# Substitutions in a minibinder against the pneumococcal vaccine antigen A homolog

A tryptophan on one of the target's helices marked the site studied here, on the pneumococcal vaccine antigen A homolog. A minibinder of 74 residues lay against it and against a nearby loop. Every structure and outcome below reflects a computational model's view of the interface rather than a laboratory measurement.

Target sequence: MFRLLKRACSFLLLFVIYQSFVIHHNVQRVLAYKPMVEKTLAENDTKANVDLVLAMIYTETKGGEADVMQSSESSSGQKNSITDSQASIEHGVNLLSHNLALAEEAGVDSWTAVQAYNFGTAYIDYIAEHGGQNTVDLATTYSKTVVAPSLGNTSGQTYFYYHPLALISGGKLYKNGGNIYYSREVHFNLYLIELMSLF

Starting binder sequence: MRRYNLTPEDQRILERFLRLREIVRRGGRSRAARAARRELAQIRKHKPTLRSALFNAELAQDFGDPRFRRFRLR

In silico complex, binder last:
Amino acid sequence: MFRLLKRACSFLLLFVIYQSFVIHHNVQRVLAYKPMVEKTLAENDTKANVDLVLAMIYTETKGGEADVMQSSESSSGQKNSITDSQASIEHGVNLLSHNLALAEEAGVDSWTAVQAYNFGTAYIDYIAEHGGQNTVDLATTYSKTVVAPSLGNTSGQTYFYYHPLALISGGKLYKNGGNIYYSREVHFNLYLIELMSLF
Amino acid sequence: MRRYNLTPEDQRILERFLRLREIVRRGGRSRAARAARRELAQIRKHKPTLRSALFNAELAQDFGDPRFRRFRLR
């Protein structure tokens, strides 16, 4: 009578347990970069801290690629042109630090600087002109009207983005429009890493 | 979760830091906001052991984290 329901609940429980181990493994992999991140931050005049950079590494790659921060933009669009994690972290920290300095100068929040890592540095000026706070609504407009058209999507085509934080907000991204949820994913991963580091 | 075991003095500095940030947010180009910006810079410069905690609090405040609502000016 309830035998099928009990079996479905058991599979869900096993799935949740399995996903928890996968997440914990990924967090430990990202945490292994902590000494390298600390060294890089000490070499930069920045307010960025190790916690934010590790959350960004998790958001970009979960620590599972050589270009751990996806910072290869300097290589003219070739993906994975950075072949070691130190170079990736150096370039990524430099870009983040630059965005944070610009955001502070422009009087906008630091989450704008984080979102600009994904959208490009010009996003900082856009937010400064629109109230100084990075919001999903502003990120959506910028993705649709600036990022996507600059990469050939003038029709407003979208696709489904299957991330839990995105699904709450409709679950769509514009093709070639970057990730409008990027800063919120980074924020969530700050707390995810903190939680999973307790084990 | 708290990552930093702050002394009572450092906790008071963190609280002042967050209140100064609220003055800046509300004050625009006012004299009070400019003075607050200068004091924020001094806190960051002269308390290097707190820099990570101050920045994490800044990120939480900017995100609207309810754990930091009590530091907002009324």

The binder's third helix made most of the initial contacts. Its L59 and F63 met the tryptophan, target W111, while its S52, F55 and N56 gathered around target N49 in the loop. Each design was made from, and compared with, the best sequence so far, called the parent sequence.

## 1. F63R

With F63R, in helix 3, the design was predicted to bind much worse. The phenylalanine had rested against target W111, R184 and H187, whereas the arginine variant could not be placed reliably. Losing the aromatic ring probably cost packing, and a positive charge near target R184 may have added repulsion.

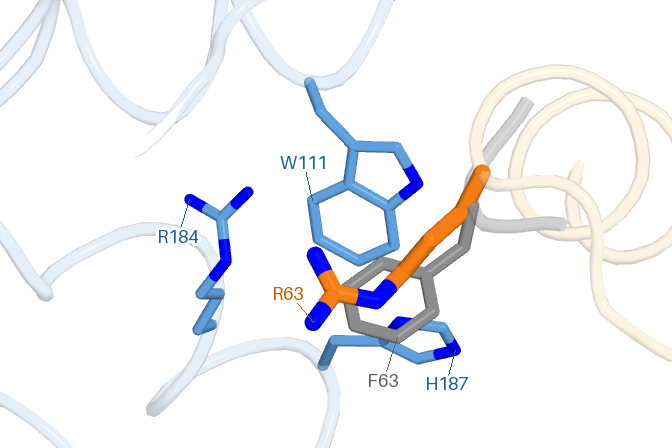
F63R beside target W111, R184 and H187, with the old side chain in gray, the new one in orange and target residues in blue. The close-ups each come from a single predicted structure, whose polar contacts are dashed; a bond that most other predictions lack is treated as absent in the text.

## 2. L59K

The calculation strongly disfavored L59K, also in helix 3. Leucine had packed against target W111 and hydrogen-bonded to it through the backbone. No dependable binding arrangement emerged with lysine, perhaps because a charged group is costly to bury against a nonpolar surface.

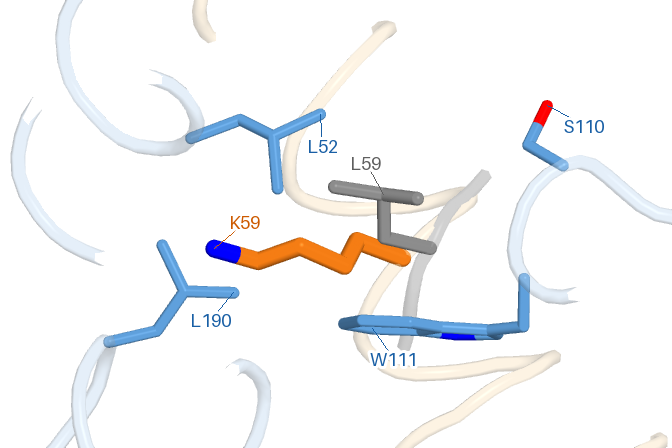
L59K laid onto the earlier design's pose, with target L52, S110, W111 and L190.

## 3. F17Y

F17Y, in helix 1, was predicted to improve binding greatly. Neither ring made a persistent target contact, so direct interactions did not explain the gain. The binder shifted, bringing its R25 against target D109 and its R37 against target E104. Binder R21 also approached the similarly charged target K47, and binder F63 lost contact with target R184.

The added hydroxyl may have acted indirectly, by changing how the binder's helices sat together. This design became the parent sequence.

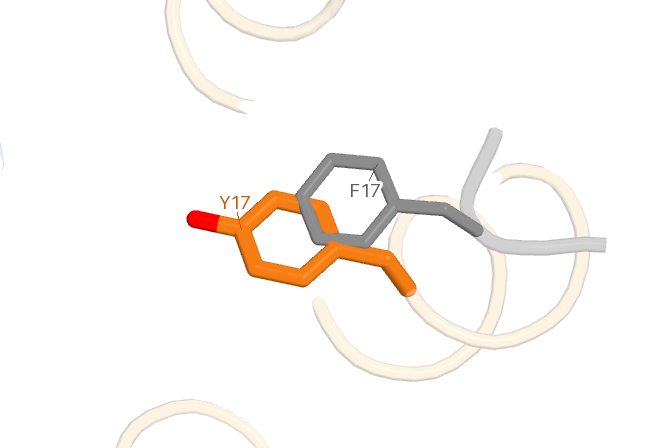
F17Y, with no target residue close enough to be drawn.

## 4. L59F

L59F produced a far poorer predicted binder. The leucine's contacts with target W111 gave way to a complex too uncertain to interpret. Since phenylalanine is nonpolar yet fared badly, as lysine had, the position seemed to depend on leucine's size and branched shape.

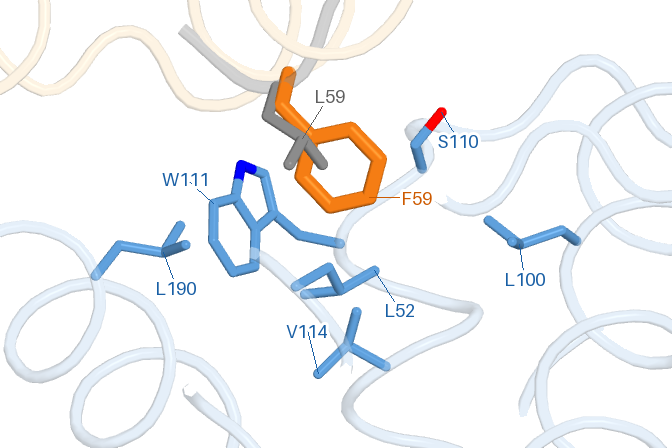
L59F among target L52, L100, S110, W111, V114 and L190.

## 5. S52Q

S52Q, in helix 3, was predicted to impair binding severely. Serine had hydrogen-bonded to target N49 through both backbone and side chain. Glutamine kept the backbone bond, but its side chain merely lay against that asparagine. It was probably too long to reproduce the geometry of the serine hydroxyl.

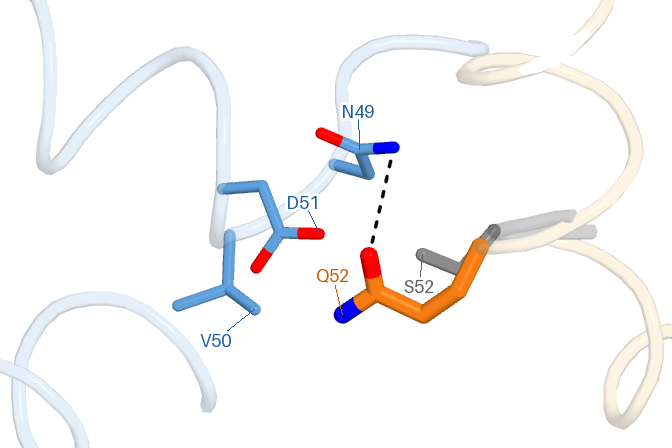
S52Q with target N49, V50 and D51.

## 6. R25N and E58F

Together, R25N in helix 1 and E58F in helix 3 were heavily disfavored by the calculation. Binder R25 had touched target D109, and binder E58 had formed a salt bridge with target K47 and a hydrogen bond with target S110.

The binder now sat differently, with the backbone of N25 bonded to target Q133 and the ring of F58 against target A103, E104 and S110. Loss of the glutamate's polar contacts was a plausible cause, but neither substitution was tested alone.

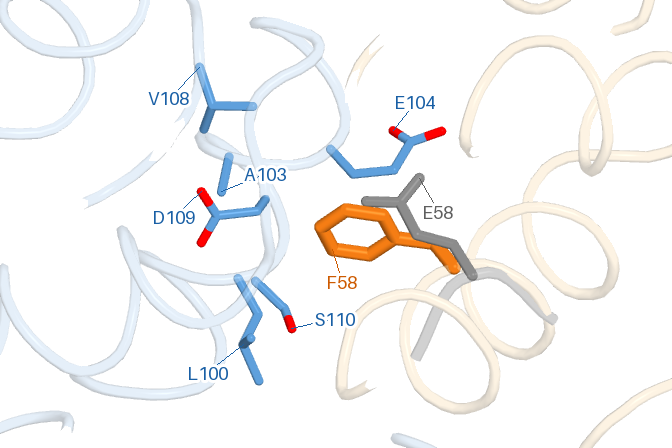
E58F, with the old binder laid onto the new pose, near target L100, A103, E104, V108, D109 and S110.

## 7. F55Y and R70V

The design carrying F55Y in helix 3 and R70V in a loop was predicted to bind far worse. Binder F55 had nestled among target K47, A48, N49, L52 and L100, while binder R70 had no lasting partner. The variant found no convincing placement. A hydroxyl may have been hard to accommodate in this partly nonpolar pocket, although an effect of R70V could not be excluded.

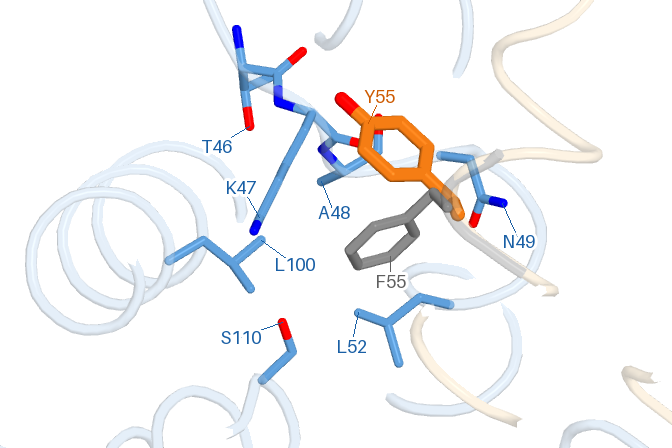
F55Y laid onto the earlier design's pose, with target T46, K47, A48, N49, L52, L100 and S110.

## 8. F55S

On its own, F55S was predicted to diminish binding sharply. The phenylalanine had spanned the space between the target's loop and its helical L52 and L100, and without it the binder's position became uncertain. Small, polar serine presumably left much of that space empty.

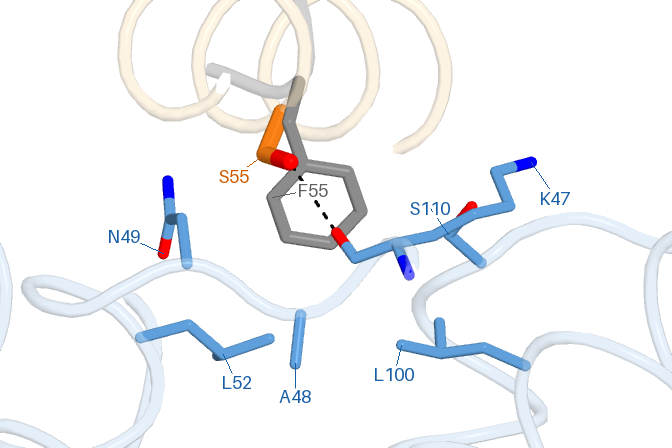
F55S among target K47, A48, N49, L52, L100 and S110.

## 9. R3D and F55S

Pairing R3D with F55S gave a much poorer predicted binder. Binder R3, in the N-terminal loop, had made no regular target contact, and the variant yielded no trustworthy complex. Removing the ring at binder position 55 had already sufficed for a large loss, and the charge reversal offered no evident rescue.

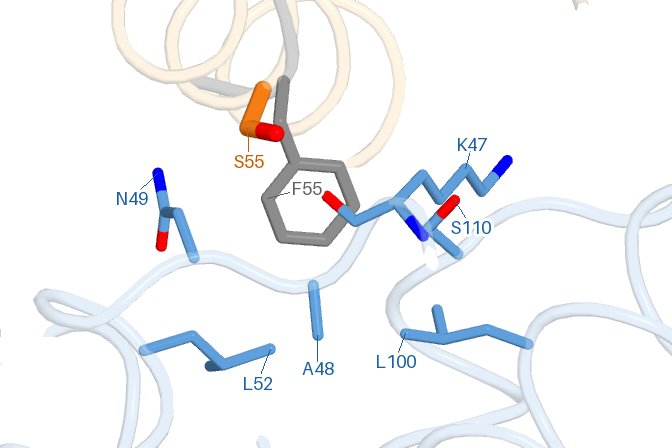
F55S laid onto the earlier design's pose, with target K47, A48, N49, L52, L100 and S110.

## 10. N56R and R70T

N56R in helix 3, combined with the loop substitution R70T, was strongly disfavored by the calculation. Binder N56 had hydrogen-bonded to target N49 and D51, whereas binder R70 had no stable contact. The new contacts could not be assigned with confidence. Arginine might in principle pair with the aspartate, but was perhaps too long for this spot. Its effect could not be separated from that of R70T.

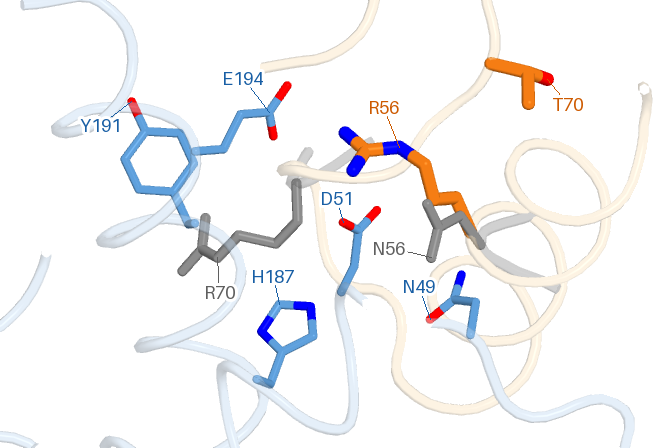
N56R and R70T laid onto the earlier design's pose, with target N49, D51, H187, Y191 and E194.

## 11. R21L and G28P

R21L in helix 1 and G28P in the following loop were together predicted to boost binding. Binder R21 had placed a positive charge near target K47, while the neutral leucine only grazed target E104. Binder G28 had just brushed target E105, while proline packed against target A106 and G107.

As the binder shifted, its R25 moved from target D109 to G107, its E58 stopped packing against target K47, and its R2 neared the positive target K34. Reduced repulsion at binder position 21 and a stiffer, better-packed loop could each have helped. Both substitutions joined F17Y in the parent sequence.

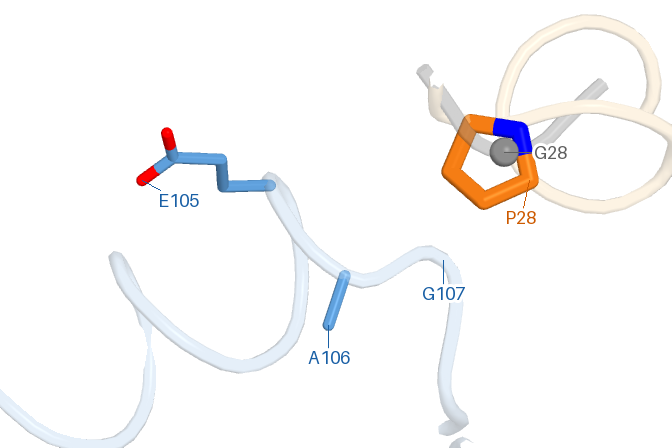
G28P beside target E105, A106 and G107.

## 12. F55S

In the new parent sequence, F55S was again predicted to impair binding greatly. The ring had still occupied the pocket beside target L52 and L100, and the serine variant had no well-defined position. The changes elsewhere apparently could not replace that packing.

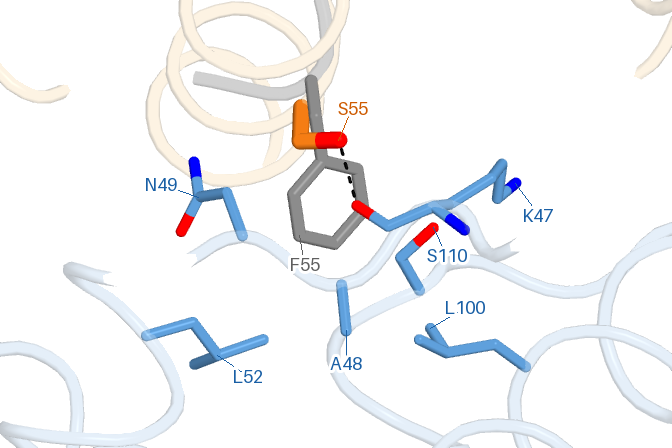
F55S with target K47, A48, N49, L52, L100 and S110.

## 13. S52Q

With S52Q, this parent sequence was predicted to bind worse, though the drop was smaller than in design 5. Glutamine exchanged serine's hydrogen bonds to target N49 for packing and bonded to target D51 instead. Binder F55 also gained contact with target S110. These additions seemed insufficient to repay the lost bonds.

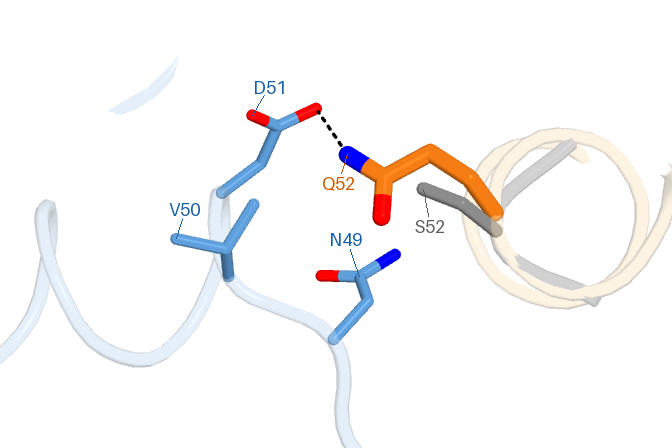
S52Q near target N49, V50 and D51.

## 14. L40F

The calculation disfavored L40F, in helix 2. Leucine had scarcely reached target E104, whereas phenylalanine lay against it, and binder R25 moved from target G107 to V108. The contacts did not clearly explain the loss, although covering a carboxylate with a nonpolar ring may have deprived it of water.

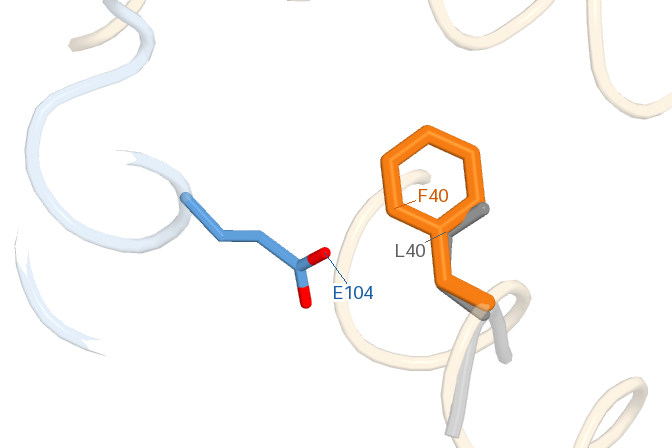
L40F beside target E104.

## 15. S52Q and L59F

Combining S52Q and L59F was predicted to diminish binding greatly. The original residues had hydrogen-bonded to target N49 and packed against target W111, respectively, and no reliable complex was obtained after their replacement. Each substitution had been unfavorable alone, so both may have contributed.

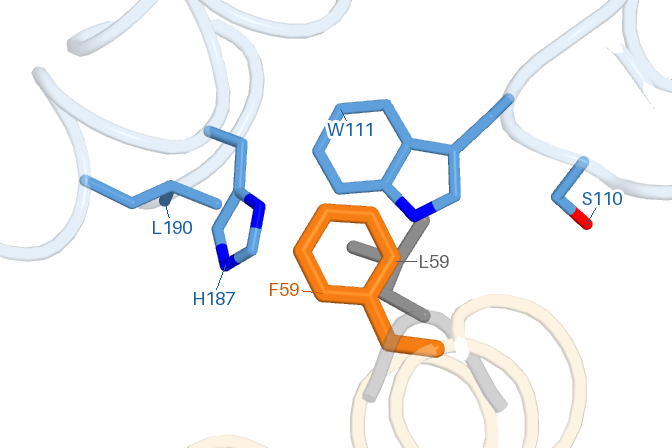
L59F with target S110, W111, H187 and L190.

## 16. N56T

N56T left predicted binding essentially unchanged. Threonine preserved the hydrogen bond to target N49 but lost the one to target D51. That aspartate gained a salt bridge from binder R3, which also replaced binder R2 near target K34, and binder E58 packed against target K47 again. The lost bond thus appeared either dispensable or compensated. The parent sequence kept N56.

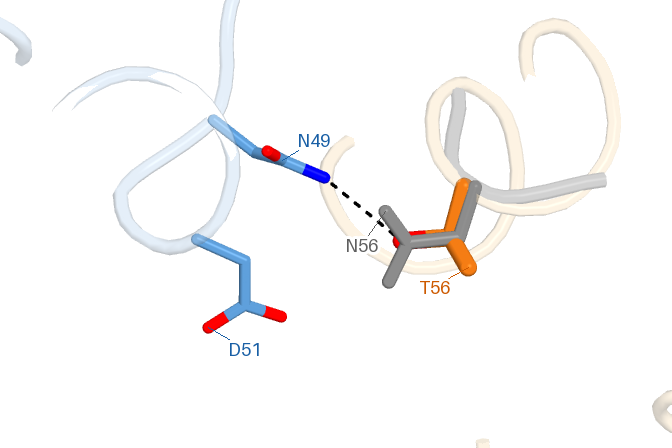
N56T with target N49 and D51.

## 17. F55S and F63D

F55S with F63D made a poorer predicted binder. Binder S55 hydrogen-bonded to target N49 and the backbone of target K47, but lacked the ring's contacts with target L52 and L100. Binder D63 only skimmed target W111, where phenylalanine had met target W111, R184 and H187.

Elsewhere, binder R51 switched from the backbone of target T46 to that of L41, binder L59 reached target L52, and binder S52 lost its backbone bond to target N49. Lost aromatic packing probably outweighed the new contacts. Why the penalty was milder than for F55S alone remained unclear.

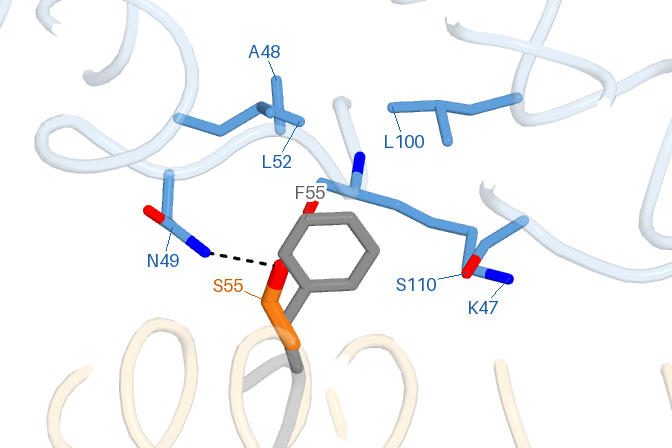
F55S near target K47, A48, N49, L52, L100 and S110.

## The final design and the target's preferences

Design 11, carrying F17Y, R21L and G28P, was the best overall. It was predicted to bind far better than the starting sequence, and its interface was modelled with confidence.

Final binder sequence: MRRYNLTPEDQRILERYLRLLEIVRRGPRSRAARAARRELAQIRKHKPTLRSALFNAELAQDFGDPRFRRFRLR

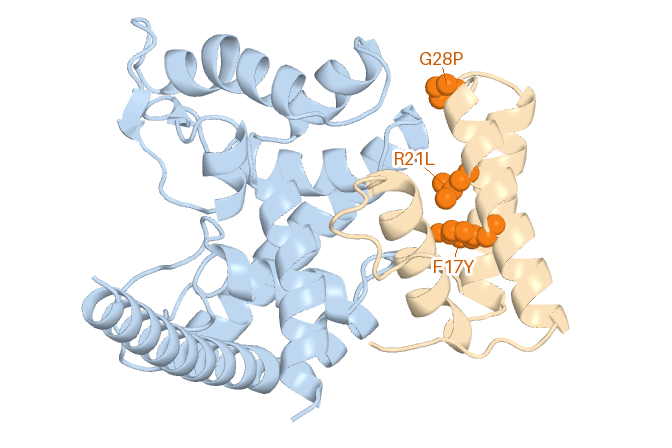
The whole final complex, with the target in pale blue, the binder in pale orange and the side chains changed by F17Y, R21L and G28P as orange spheres.

The predictions favored keeping helix 3 as the core of the interface. Its F55 filled the pocket by target L52 and L100, its branched L59 fitted against target W111, and its aromatic F63 lay beside target W111, R184 and H187. Short polar side chains suited target N49: serine at binder position 52, and asparagine or threonine at 56. Salt bridges from binder E58 to target K47 and from binder R44 to target E104 accompanied these contacts, though neither was tested in isolation.

The predicted gains came from outside that helix, with tyrosine at binder position 17 and the pairing of leucine at 21 with proline at 28. The calculations argued against serine at binder position 55, lysine or phenylalanine at 59, arginine at 63, glutamine at 52 and phenylalanine at 40. Overall, they favored preserving the close fit of helix 3 while adjusting helix 1 and the loop after it.